A single tyrosine stands among the leucines and lysines near the start of this target, a protein tyrosine phosphatase family protein from Gammaproteobacteria. Its ring lies on a helix that offers both greasy surface and positive charge to our 64-residue minibinder.

Target sequence: MATLRTQRTKLFYLLSKLGRWSPFHRRARDLQNIFNYLPIHPDFASSGQPTESQFHLIKAQGFTTVINLAPHHAENALADEAGLLAKLGLNYHHIPVDFKHPTETDFAQFTQAMQTKPGKVWLHCAANMRASAFVFRYRREQLGEPLEICLQDLHRIWEPYGVWAEFIRPALALKN

Starting binder: NDDDDEFFTKEESASFYAAGGAFLRAKRAGDVAEQQKIVAEFEAKWKGASPELYNVFLLLVKLL

In silico complex, binder last:
């Protein structure tokens, strides 16, 4: 049985597909209104799928790189995210991650993008489940950050289960 | 099989949207009996077959 936080993420993923017809629809005036927004560091944040107008806000807030982990066919995906981000002058990396089968190759592509001096980075997927798990591993394995802080941030989004529990297990086991 | 919906089938999602929409309309109309009927019908259909969908629906009802 999924936790309340995981249930909330799944609920708002379903609602995100309704757009303006959602009973919880909000105008995008700041970053914290972006679906499942997770501030990590001043230069690094993650979220679920931003809208087109929210990408203009992301640009205006000084972000220079966007990394998208959602599959091409995600139901809340933009029609042409790559085209929009090119027009905004943002560096774009699309690393589609199969939710049922995250791979070490997927993670390696992500860590390589982070190592190319990307400036201020916005990471997203459909609901921030993939993205928050990748952030957790990156912070533990690459940045050496303490378990408690990394886990607290991850658990604001969900408690990983199944293949995702396996995906994060090595990073959970690392000593501080 | 729906590659775009890692959590729920198309049948589950369609039922969720139909019941959620009906519940919101009943709430806006102040029709408490209809609200209770919608929840009971959703429970009967999904609590056993898809407990996660049922729990997500209960959360929607709580937030509306």
């Amino acid at each position: 049985m999924a936790t309340l936080r995981t249930q909330r993420t799944k609920l708002f993923y379903l609602l995100s597909k309704l757009g303006r017809w959602s009973p919880f629809h909000r105008r995008a005036r700041d970053l914290q209104n972006i679906f499942n927004y997770l501030p990590i560091h001043p230069d690094f944040a993650s979220s679920g799928q931003p809208t087109e107008s929210q990408f203009h806000l992301i640009k205006a807030q000084g972000f220079t790189t966007v990394i998208n982990l959602a599959p091409h066919h995600a139901e809340n995906a933009l029609a042409d995210e790559a085209g929009l981000l090119a027009k905004l002058g943002l560096n774009y990396h699309h690393i589609p991650v199969d939710f049922k089968h995250p791979t070490e190759t997927d993670f390696a592509q992500f860590t390589q993008a982070m190592q190319t001096k990307p400036g201020k980075v916005w990471l997203h997927c459909a609901a921030n489940m993939r993205a928050s798990a990748f952030v957790f591993r990156y912070r533990r394995e690459q940045l050496g950050e303490p378990l408690e802080i990394c886990l607290q941030d991850l658990h604001r989004i969900w408690e990983p289960y199944g293949v995702w529990a396996e995906f994060i297990r090595p990073a959970l086991a690392l000593k501080n | 099989n729906d590659d775009d919906d890692e959590f729920f089938t198309k049948e589950e999602s369609a039922s969720f949207y139909a019941a959620g929409g009906a519940f919101l309309r009943a709430k806006r109309a102040g029709d408490v009996a209809e609200q209770q009927k919608i929840v009971a019908e959703f429970e009967a259909k999904w609590k056993g077959a898809s407990p996660e969908l049922y729990n997500v629906f209960l959360l929607l009802v709580k937030l509306l």

All structures and outcomes here are computed, and none has been tested experimentally. Each variant makes substitutions in the incumbent, the best binder so far, and is compared with it.

## E52->P and L60->Y

The predicted outcome of E52->P with L60->Y is a loss of binding. Both sit in the binder's third helix. Proline gives up the salt bridge to target K10, while tyrosine reaches beyond target L11 to L15, P23 and F24. The extra reach apparently cannot offset the lost charge pair or proline's possible strain on the helix.

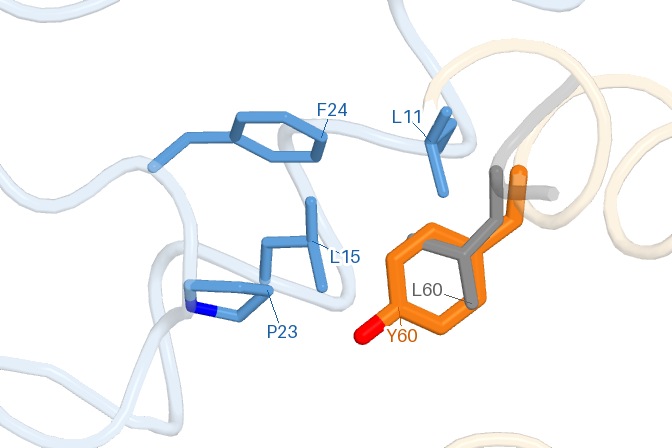
L60->Y near target L11, L15, P23 and F24, with the old side chain gray, the new one orange and target residues blue. Each close-up shows one of several predicted models, with close polar atoms joined by dashes; the text follows the consensus of the predictions, so the two can differ.

## F16->M and L64->Y

Under F16->M and L64->Y, predicted affinity drops sharply. In the incumbent, first-helix F16 rests on target L11 and L14, and terminal L64 on target P23 and F24. The variant has no reliable placement, so either hydrophobic contact could be the sensitive one.

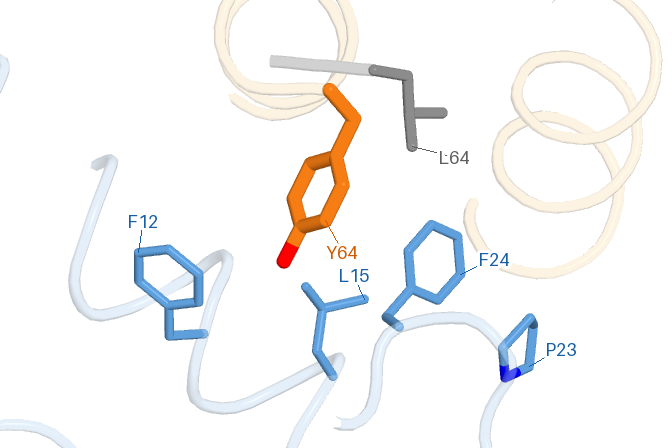
L64->Y with target F12, L15, P23 and F24.

## Y17->V and L60->F

Y17->V with L60->F is predicted to weaken binding greatly. Binder Y17, in the first helix, covers target L14 and L18 and hydrogen-bonds to the L14 backbone. Valine has neither that reach nor the hydroxyl, and phenylalanine adds bulk where leucine met target L11. No trustworthy complex emerges to separate these effects.

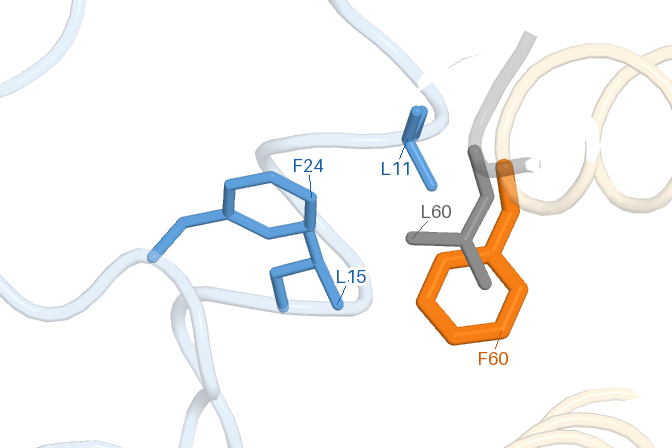
L60->F with target L11, L15 and F24.

## D5->K and L60->T

Upon D5->K and L60->T, the modelled complex forms far less readily. D5, in the binder's opening loop, pairs with target K17, which lysine would be expected to repel. Threonine offers target L11 less hydrophobic surface. Both explanations are inferences, since the variant's position is uncertain.

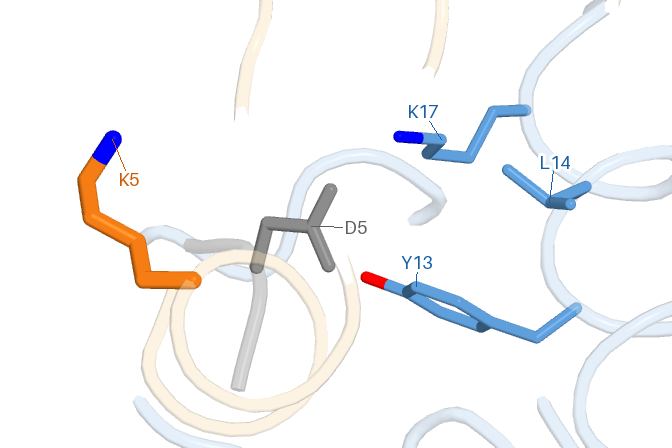
D5->K with target Y13, L14 and K17.

## D3->I and F8->I

With D3->I and F8->I in the opening loop, predicted binding worsens greatly. Binder D3 has no lasting contact, whereas F8 lies against target K10 and L14. Losing the ring is the likelier cause, though no dependable pose confirms it.

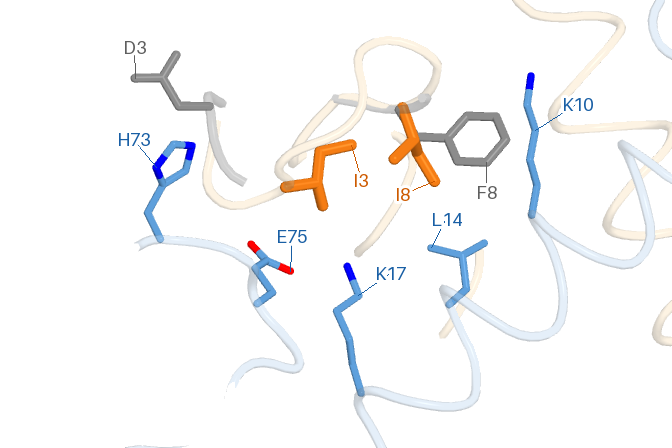
D3->I and F8->I, laid onto the earlier design's pose, with target K10, L14, K17, H73 and E75.

## F7->Y and Y17->E

The outcome of F7->Y with Y17->E is weaker predicted binding. The binder's loop ring keeps target K10, Y13, F99 and M129 and adds A127. Glutamate gains a salt bridge to target K17, but abandons L14 and L18 and sits near the like-charged E75. That may be a poor exchange for an aromatic ring.

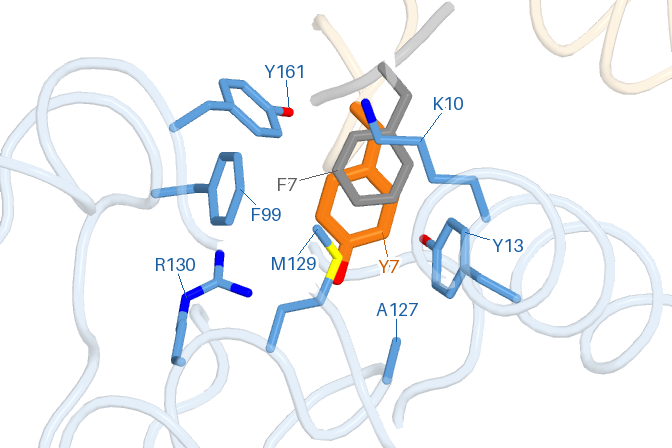
F7->Y among target K10, Y13, F99, A127, M129, R130 and Y161.

## F8->Y and N55->S

Under F8->Y and N55->S, predicted affinity goes up. Tyrosine keeps the contacts with target K10 and L14, and third-helix serine only grazes target M1 and Q7, as asparagine did. Binder D5 now leans on target Y13, but these small differences do not clearly explain the gain. Both substitutions are carried forward.

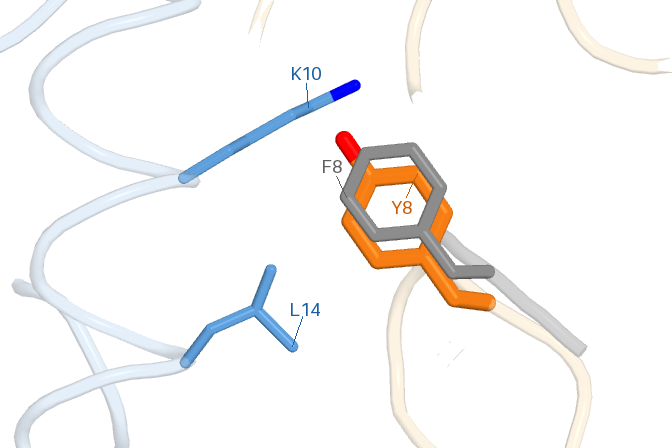
F8->Y with target K10 and L14.

## E6->F and L59->I

E6->F with L59->I is predicted to weaken binding. In the incumbent, loop residue E6 touches target Y13 and P71 and forms a salt bridge with R130. Phenylalanine trades all this for target F99. In the third helix, isoleucine keeps target L4, Q7 and L11 but loses R8. These losses seem to outweigh new contacts from binder E52 to target M1, A2 and Q7.

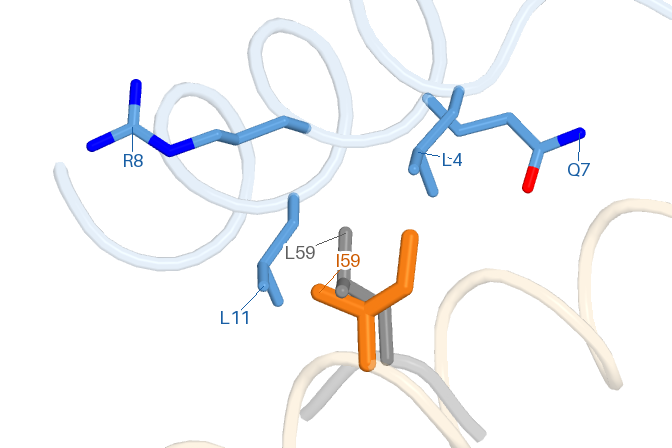
L59->I with target L4, Q7, R8 and L11.

## D3->E and D5->E

Upon D3->E and D5->E, the modelled complex forms less readily. Binder position 3 still just brushes target E75, but position 5 lets go of target Y13, E75 and the K17 salt bridge. Charge is unchanged, which suggests that aspartate's shorter length matters here.

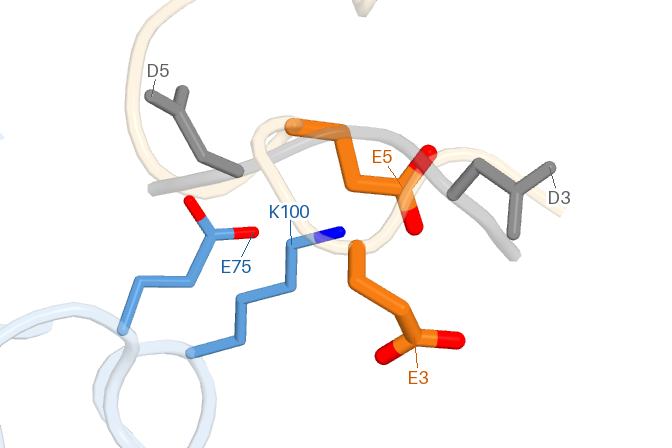
D5->E and D3->E near target E75 and K100, with the old binder laid onto the new pose.

## E52->S and L60->N

With E52->S and L60->N, predicted binding worsens severely, leaving no credible placement. Serine cannot replace the salt bridge to target K10, and asparagine puts a polar amide where leucine met target L11. Either could undermine the third helix's hold.

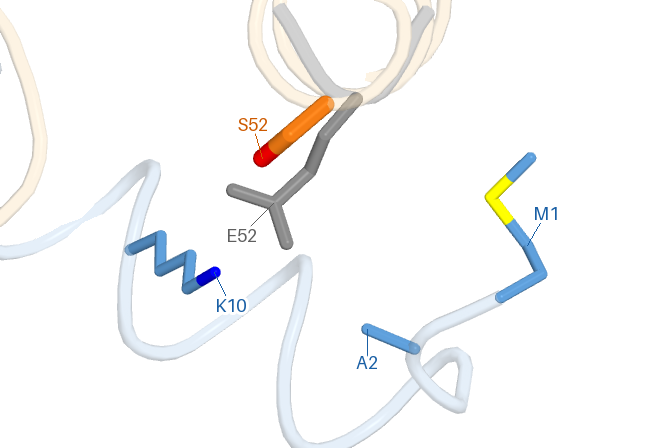
E52->S with target M1, A2 and K10.

## F16->L and L60->A

The predicted outcome of F16->L with L60->A is a large loss of binding. Both original side chains touch target L11, and binder F16 also meets target L14. Shrinking them together probably leaves these leucines poorly covered, although the modelled arrangement is too uncertain to show it.

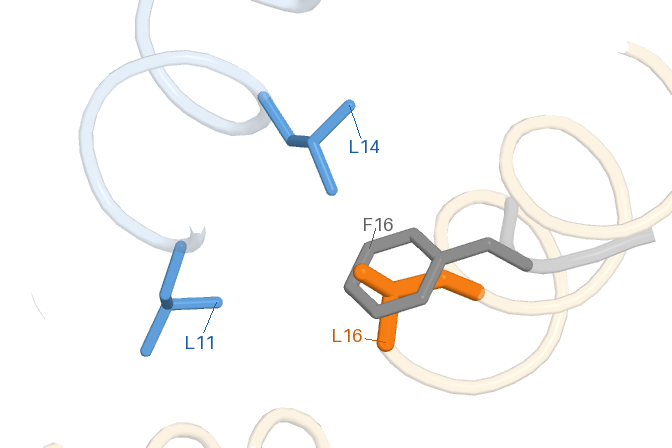
F16->L with target L11 and L14.

## E52->L and L60->Q

Under E52->L and L60->Q, predicted affinity falls steeply. The binder loses its acid opposite target K10 and gains a polar group opposite target L11. Both look like chemical mismatches, but without a settled pose neither can be singled out.

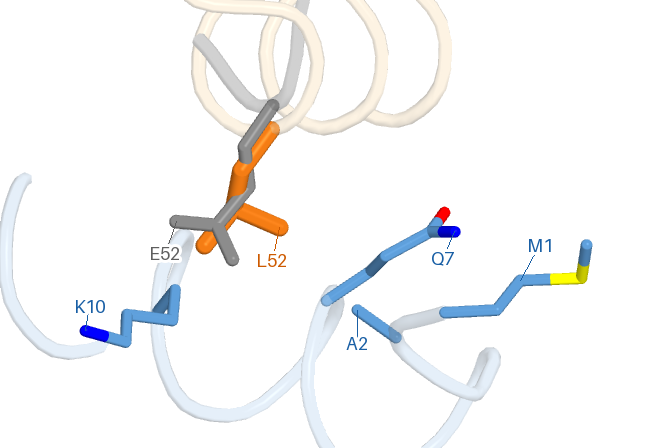
E52->L with target M1, A2, Q7 and K10.

## S13->D and L63->I

S13->D with L63->I is predicted to strengthen binding. First-helix serine only skimmed target L14 and K17, whereas aspartate forms a salt bridge with K17, despite the nearby acid E75. Binder D5 also gains a hydrogen bond to the target E75 backbone. Isoleucine, in the third helix, leaves target F12 and F24 and merely grazes L11. The polar gains plausibly explain the result, and both substitutions join the incumbent.

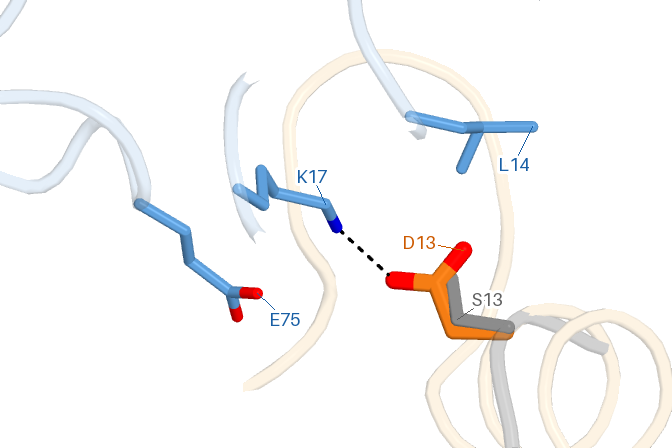
S13->D with target L14, K17 and E75.

## E6->I and L59->A

Upon E6->I and L59->A, the modelled complex forms much less readily. Isoleucine loses the salt bridge to target R130 and the contacts with Y13, P71 and A126. Alanine falls short of target L4, Q7 and R8, and binder D5 slips off target E75. Loop and helix both appear to loosen.

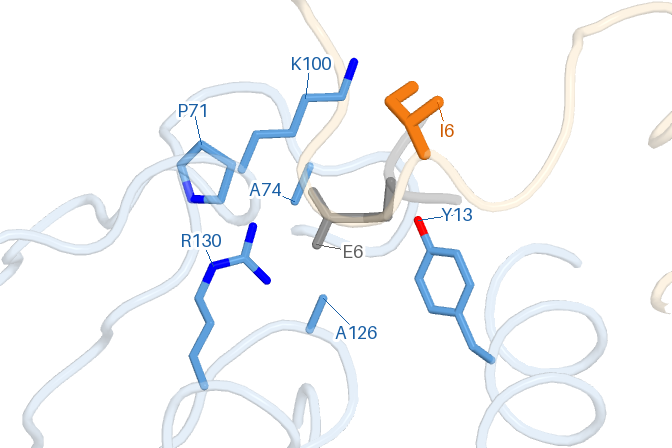
E6->I with target Y13, P71, A74, K100, A126 and R130.

## E6->P and E52->D

With E6->P and E52->D, predicted binding worsens greatly. Aspartate keeps the salt bridge to target K10, though with less packing. Proline touches target F99 instead of pairing with R130, and neighboring binder D5 loses its hydrogen bonds to target Y13 and E75. A disturbed loop is a plausible cause.

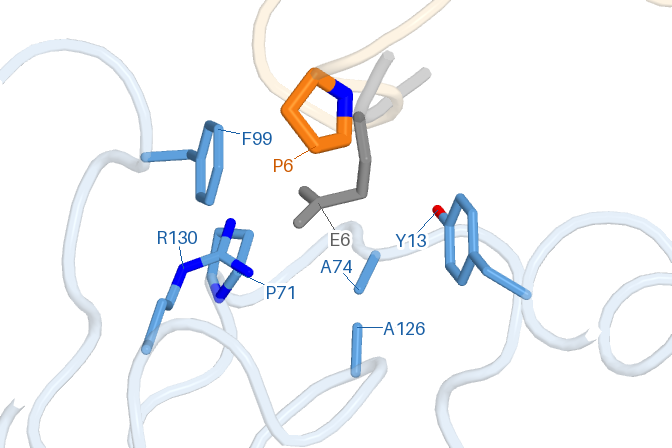
E6->P with target Y13, P71, A74, F99, A126 and R130.

## F7->Y and L60->F

The outcome of F7->Y with L60->F is much weaker predicted binding. Phenylalanine still meets target L11, but tyrosine loses target F99, and binder D5 moves from target Y13 and K17 to P71 and R130. The earlier Y7 variant kept F99, so the hydroxyl alone may not explain this rearrangement.

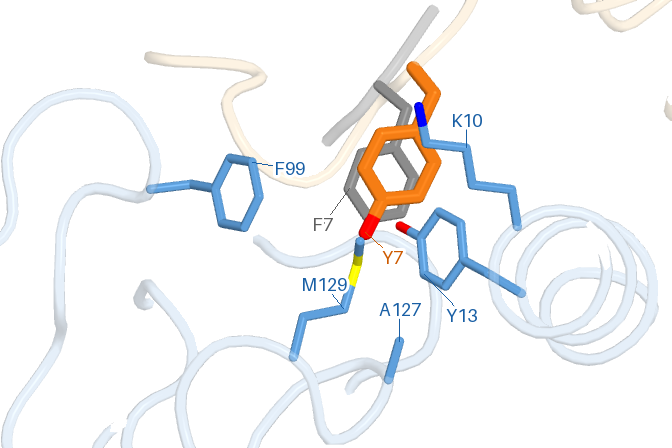
F7->Y with target K10, Y13, F99, A127 and M129.

## Y8->F and A44->K

Under Y8->F and A44->K, predicted affinity goes down. Phenylalanine touches target K10 as well as L14, and binder K10 gains a salt bridge to target E75, but binder D5 loses its hydrogen bond to that residue's backbone. Second-helix position 44 stays clear of the target. This reversal hints that Y8 helps, though the added lysine prevents a clean test.

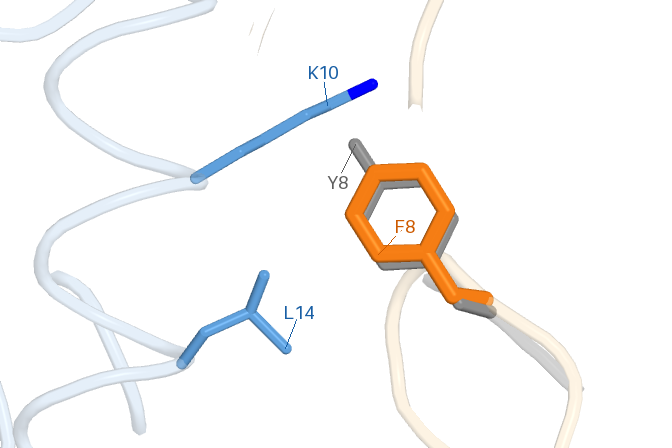
Y8->F with target K10 and L14.

## F7->W and E52->M

F7->W with E52->M is predicted to weaken binding greatly. The binder shifts, tryptophan loses target K10, and binder D5 releases target Y13 and K17. Methionine touches target A2, Q7 and K10 but cannot form a salt bridge. The larger ring, the missing charge or both could drive the shift.

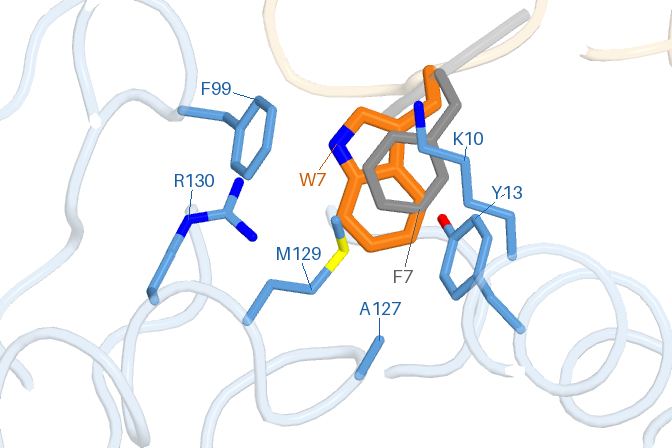
F7->W among target K10, Y13, F99, A127, M129 and R130.

## What this target wants

The best design carries F8->Y, S13->D, N55->S and L63->I. It is predicted to bind far better than the starting binder, with a confidently modelled interface.

Final binder: NDDDDEFYTKEEDASFYAAGGAFLRAKRAGDVAEQQKIVAEFEAKWKGASPELYSVFLLLVKIL

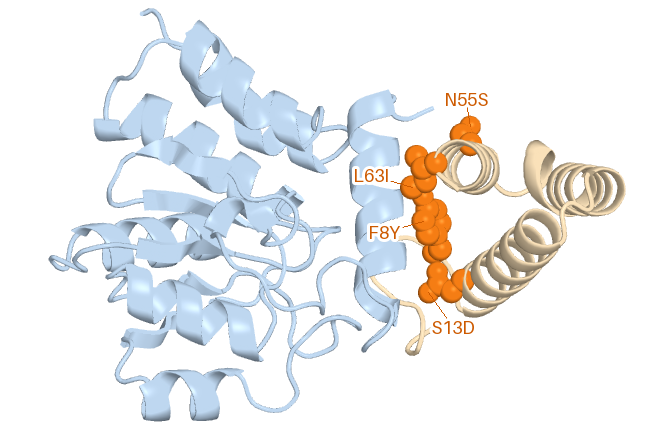
The final complex, with the target pale blue, the binder pale orange and side chains that differ from the start as orange spheres.

The predictions favor acids facing the target's positive charges: short aspartates at binder positions 5 and 13 for target K17, and glutamates at 6 and 52 for target R130 and K10, respectively.

They also favor aromatic and leucine side chains over the hydrophobic surface. Binder F7 nestles among target K10, Y13, F99 and M129, while binder Y8, F16 and Y17 gather on target L14. Along the third helix, binder V56 and L60 cover target L11, and binder L59 spans target L4, Q7 and R8.

The changes to avoid, on these predictions, are removing those acids, lengthening D5, enlarging F7, trading away the aromatic rings and replacing L59 or L60. Every variant that altered E6, E52 or L60 fared worse in the models, even when it gained contacts. Because substitutions always came in pairs, the preference at any single position remains an inference.